# Swapping residues in a minibinder against a Streptomyces anti-sigma factor antagonist

The target is an anti-sigma factor antagonist from Streptomyces.

Target sequence: MTVEITPDGTVAVGGEIDSAGAPRLYRSLRAALALHPEGVRLDLGGVTFCDCAGLRALLTARSAWLARAARVARRRSPGGHPALTPGTPLLLGPTSPRMARLLRLTGTEGLFLPPRAGRDQ

Starting binder: PSPAELREDYRTLRRHDRELAEAIRRQKAKIRAAGNPSEEAIDYLAMLIELHGNVSRDLRKVIARMRAQA

In silico complex, binder last:
């Protein structure tokens, strides 16, 4: 498994994402989101396999960003409601067919897309 | 979808369903052991439960489609 963070805020992942690689993927996503707090683009075009550990790494990195964003918003506006629409911290870019099918089968694809306008299909 | 595609979807969903059930069990044990679990640990459990619900629902749909093709 390979993970690269490009200067433009793209996280490119290649190979098989399993329990051996999932912790490193998570740390790389957390680092990329620290460098690009507005969000990053996911290039999953090189992903040949992803198990549940890999899927959890994506979801956990997204959840950690959302929790931090809510905490920051509360400090700036005490009593304000945390925004549920601060953007899409992990925006899906190129995606291999196998990875795309996994995201659809697990019902998680929408978490990595902008608002559900008819993008394709 | 073809019968071969449905069987592949079944295998994928069944694998994730089993792994999520185990991950939920482990996370519940961590929360009980902590005594004062972090907000992050609680949020992670909620995410696992929601994902598991989605996977289980789609697994049932695939099983129903496979039975309808038999």

All structures and binding changes here are computational predictions, not experimental observations.

## A23D

Introduced into the binder, A23D lowers predicted affinity. A23, on the first helix, rests against the target's R56. Aspartate could in principle pair with that arginine, but the variant cannot be placed reliably on the target, so the cause stays open.

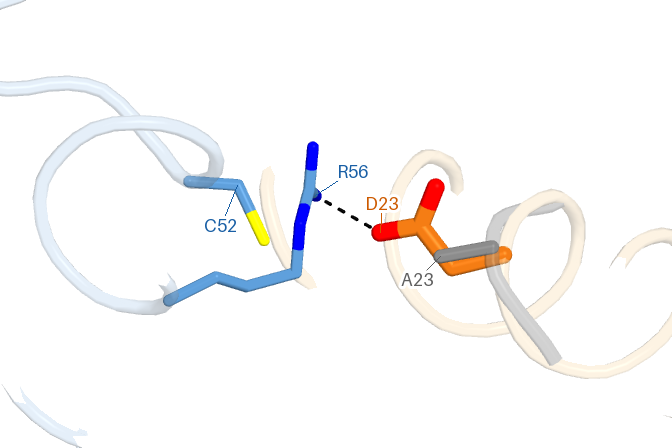
A23D near target C52 and R56, with the old side chain gray, the new one orange and target residues blue. These views use one predicted model apiece and draw its polar contacts as dashes; the text counts only contacts that most of the models share.

## L13P + D58L

Swapped into the baseline, L13P + D58L impairs modelled binding. L13 touches the target's L105, while D58, on the second helix, grazes target R104, L105 and G107. Proline tends to break helices and is the natural suspect, though the swaps are not separated and the new contacts are uncertain.

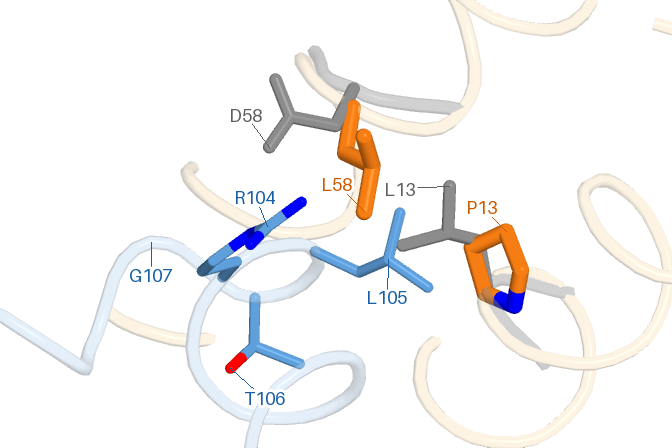
L13P + D58L overlaid on the baseline pose, near target R104 to G107.

## D9N + L51F

The D9N + L51F variant is predicted to engage the target less strongly than the baseline. D9 forms a salt bridge with target R101, and L51 lies against target L55 and L59. Neutral asparagine gives up that charge pairing, a plausible cost, but no dependable structure emerges to confirm it.

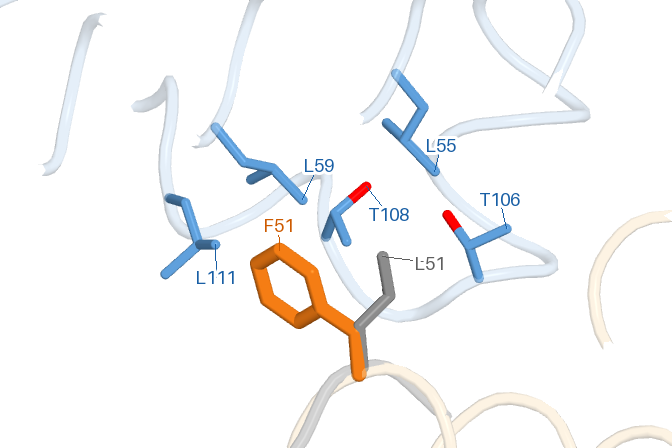
L51F overlaid on the baseline pose, near target L55 and L59.

## R15K

After R15K, computed affinity is lower. R15 leans on the target's F49. Lysine keeps the charge but lacks arginine's flat guanidinium group, which may sit better against an aromatic ring. Where the lysine ends up is unclear.

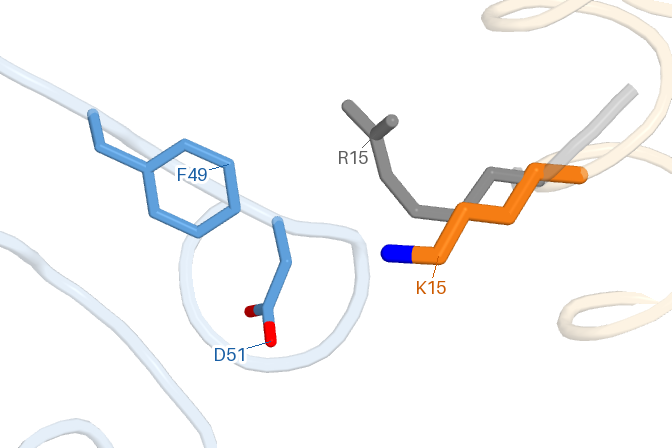
R15K near target F49 and D51.

## E19V

Introducing E19V compromises predicted affinity. E19 sits near the like-charged target D51, but also touches target C52 and hydrogen-bonds to its backbone. Valine removes both the repulsion and the bonding group. The bond may matter more, although the variant's placement is too uncertain to tell.

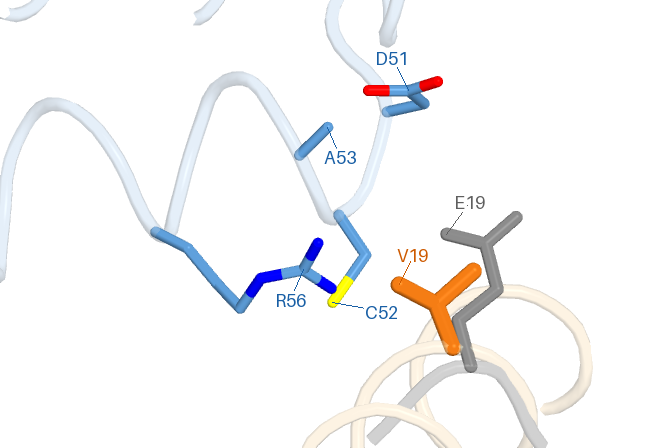
E19V overlaid on the baseline pose, near target D51 and C52.

## E19Q + M47F

Put into the baseline, E19Q + M47F weakens modelled binding. Glutamine drops E19's charge while remaining able to hydrogen-bond, and phenylalanine stiffens the side chain that meets target L59. Without a trustworthy complex, neither swap can be singled out.

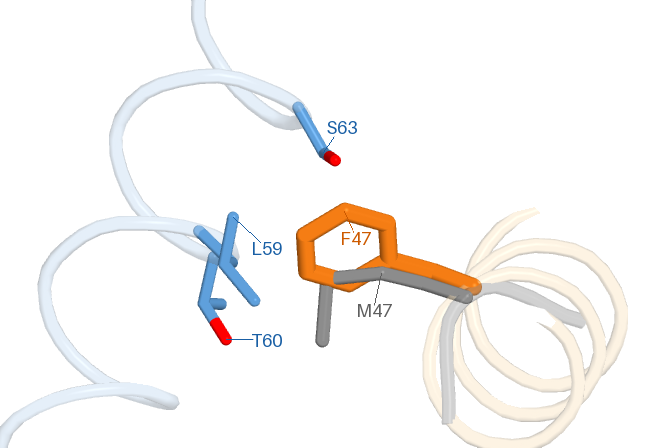
M47F overlaid on the baseline pose, near target L59, T60 and S63.

## D9N + H16W

The D9N + H16W variant is expected to bind less strongly than the baseline. H16 nestles against target D51, C52 and L102. Tryptophan might be too bulky there, but the salt bridge to R101 is sacrificed too, and the binding mode is unresolved.

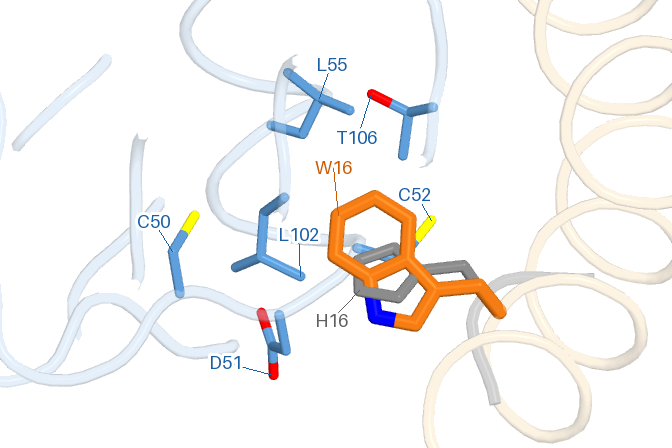
H16W near target D51, C52 and L102.

## E19S + L20M

After E19S + L20M, predicted affinity drops. Both original residues touch the target's C52. Serine may be too short to reach its backbone, and methionine is floppier than leucine, but the model offers no firm arrangement to check either idea.

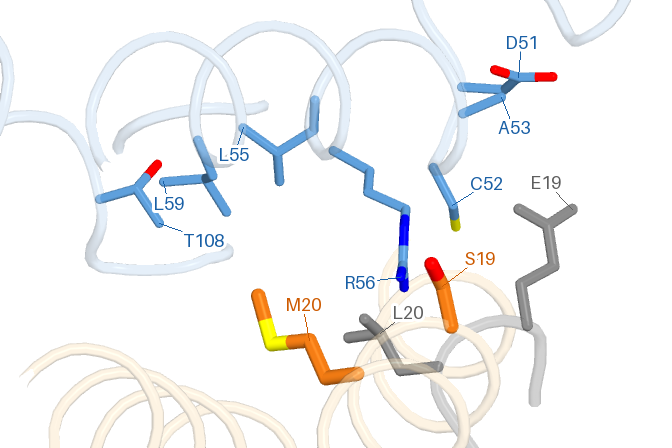
E19S + L20M near target D51, C52 and R56.

## R15L + H16W

Introduced together, R15L + H16W reduces computed affinity. Leucine replaces the arginine beside target F49, and tryptophan again replaces the histidine beside target C52. The new contacts are unclear. Since even the mild R15K fares worse, tryptophan need not be the culprit.

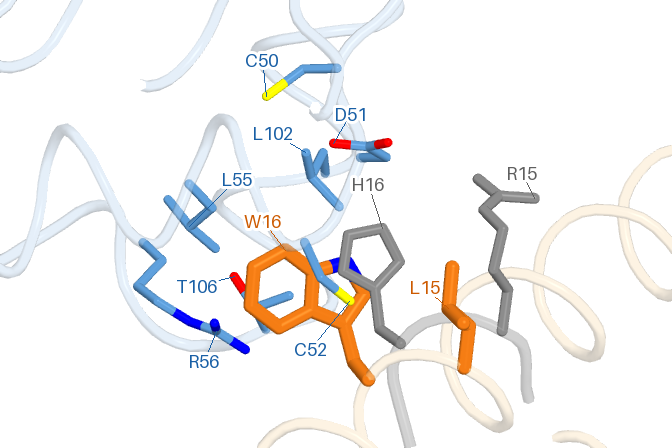
R15L + H16W near target D51, C52 and L102.

## D9W + Y44W

Swapped into the baseline, D9W + Y44W hurts predicted binding. The binder gives up the carboxylate that pairs with target R101 and the hydroxyl that hydrogen-bonds to target R56. Either loss could matter, and the tryptophans cannot be located with confidence.

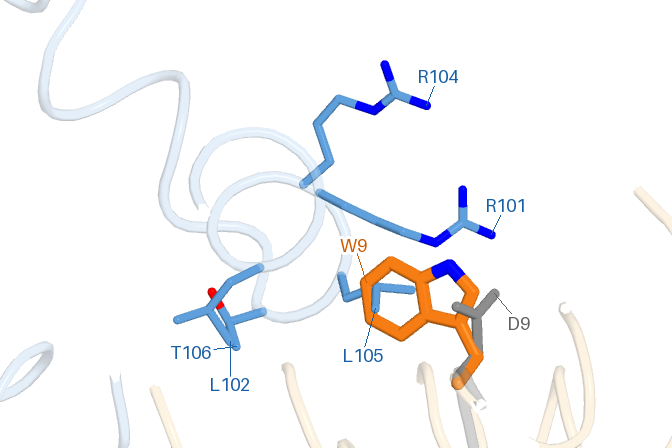
D9W overlaid on the baseline pose, near target R101 and L105.

## H16F

The H16F variant is predicted to engage the target far more strongly than the baseline. Phenylalanine keeps histidine's contacts with target D51, C52 and L102, and also reaches L55 and T106. A slightly larger, nonpolar ring seems to fill this largely hydrophobic spot better. H16F joins the baseline.

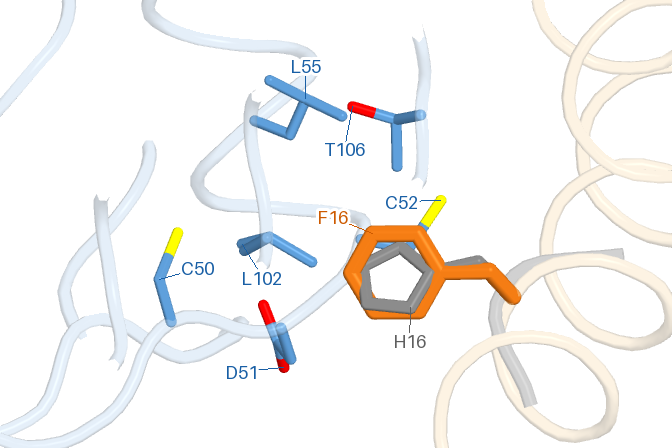
H16F near target C52, L55, L102 and T106.

## D9N + F16N

After D9N + F16N, modelled affinity is far lower, and the binder has no well-defined position. A small polar residue replaces the ring against target L102 and T106, probably undoing the previous gain. Losing the salt bridge to R101 may add to the damage.

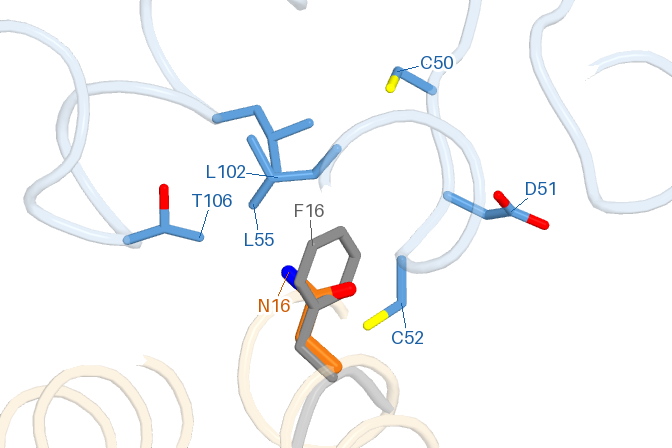
F16N overlaid on the baseline pose, near target C52, L102 and T106.

## F16I + E19Y

Introduced into the binder, F16I + E19Y sharply reduces predicted affinity. Isoleucine is hydrophobic, but its branched shape may not cover the surface the flat ring does. Tyrosine also replaces the glutamate bonded to target C52. With no reliable structure, the blame cannot be divided.

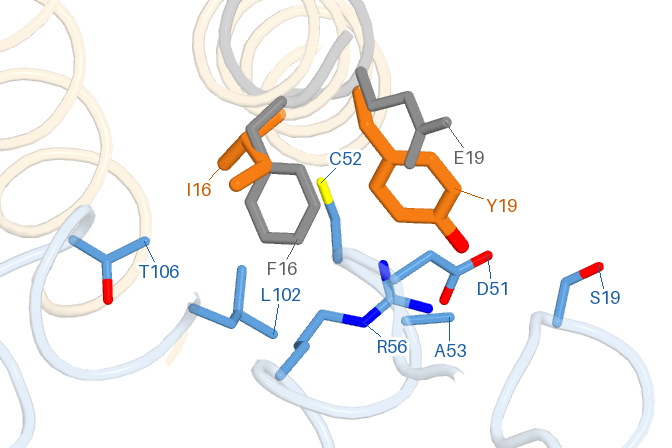
F16I + E19Y near target D51, C52 and L102.

## A41D + D58N

Swapped into the baseline, A41D + D58N boosts modelled binding, and both are kept. Position 41 makes no lasting target contact before or after. D58 only brushes target R104 and L105, whereas N58 hydrogen-bonds to the L105 backbone. An amide can donate to a carbonyl where a carboxylate cannot, making D58N the likelier contributor, though it is not tested alone.

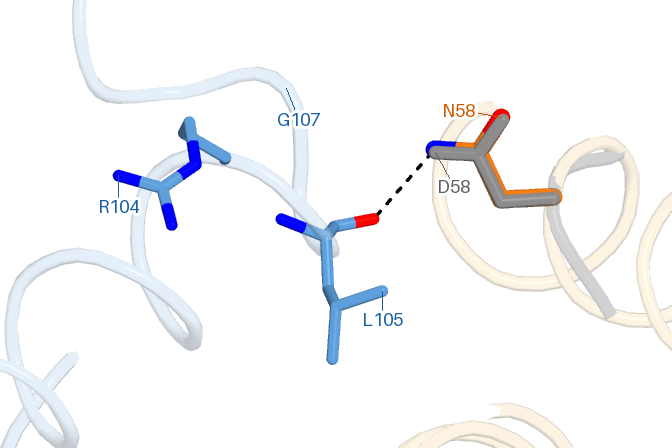
D58N near target R104, L105 and G107.

## L51F + N54H

The L51F + N54H variant is expected to bind more strongly than the baseline, and replaces it. F51 retains leucine's contacts with target L55 and L59 and adds R56 and T108. N54 only skims target T106 and G107, while H54 settles against G107 and hydrogen-bonds to its backbone.

Elsewhere, binder L13, L20 and M47 pick up target T106, R56 and T60, respectively, while F16 loses L55. The swaps share the credit. L51F's earlier setback may therefore reflect its partner D9N, or the different baseline.

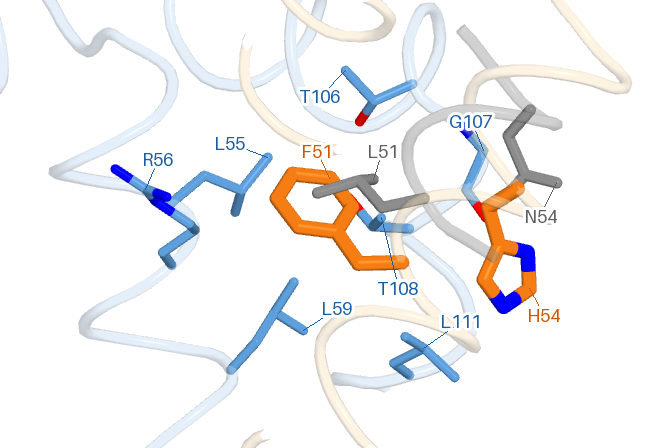
L51F + N54H near target L55, L59, G107 and T108.

## L20I + N58W

After L20I + N58W, computed affinity is much lower. I20 still touches target C52 but loses R56. N58, by now bonded to the backbone of both R104 and L105, gives way to a tryptophan that merely lies against target G107, and H54 loses its own packing there. Bulk appears a poor substitute for those bonds, though L20I may also contribute.

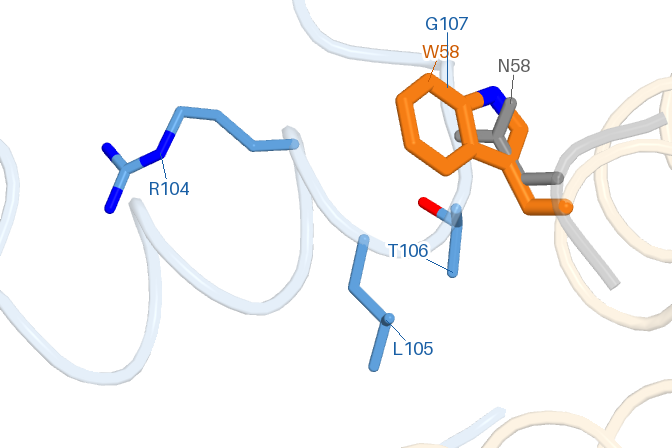
N58W near target R104, L105 and G107.

## F51Y

Introducing F51Y leaves predicted affinity about the same, so F51 stays. Tyrosine preserves the contacts with target L55, R56, L59 and T108, and adds a hydrogen bond to the C52 backbone. The cost of pulling a hydroxyl out of water may cancel that gain.

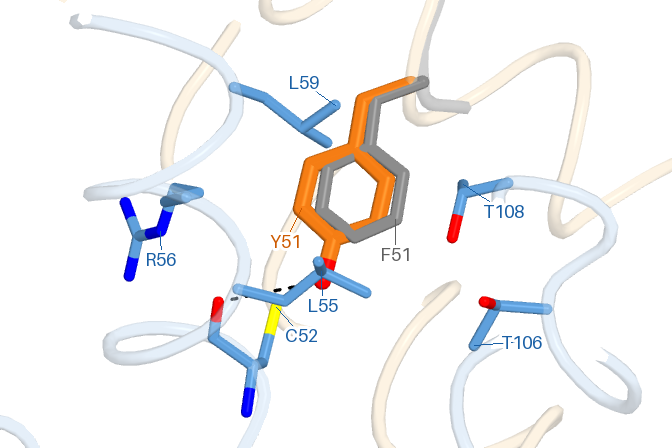
F51Y near target C52, L55, R56 and L59.

## E50L + H54M

Swapped into the baseline, E50L + H54M makes little difference to modelled binding, and neither is kept. E50 hardly reaches target R62 and L111, and L50 has no stable contact. M54 trades histidine's bond to target G107 for a hydrophobic contact with L111, perhaps an even exchange.

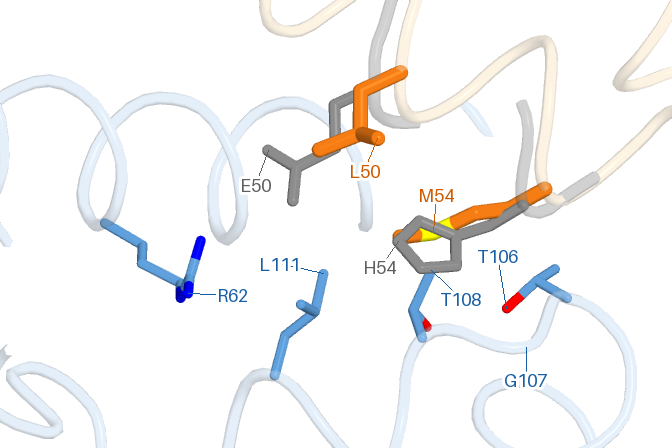
E50L + H54M near target R62, G107 and L111.

## The final design

The best design carries H16F + A41D + L51F + N54H + D58N and is predicted to bind far better than the start, with a confidently modelled interface.

Final binder: PSPAELREDYRTLRRFDRELAEAIRRQKAKIRAAGNPSEEDIDYLAMLIEFHGHVSRNLRKVIARMRAQA

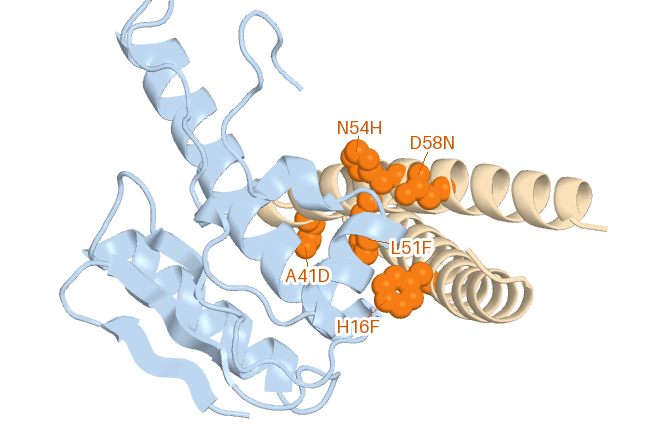
The final complex, with the target pale blue, the binder pale orange and the changed side chains as orange spheres.

## What this target wants

The predictions favor aromatic rings at the center of the interface. Phenylalanine at binder position 16, against target C52, L102 and T106, is the only gain traced to a single swap. Position 51 takes phenylalanine or tyrosine against target L55 and L59. Around them, the binder's L13, L20, M47 and V55 supply hydrophobic contacts.

At the edge, the models favor side chains that hydrogen-bond to the target's backbone: N58 to R104 and L105, and H54 to G107, although a variant with methionine at 54 does about as well. Acidic residues meet the target's arginines, with D9 pairing with R101, and E39 and D43 with R71.

The predictions argue against replacing R15 with lysine, A23 with aspartate or E19 with valine. With less certainty, because these swaps come in pairs, they also discourage removing D9's charge, putting asparagine, isoleucine or tryptophan at 16, proline in the first helix, and large hydrophobic residues at 58.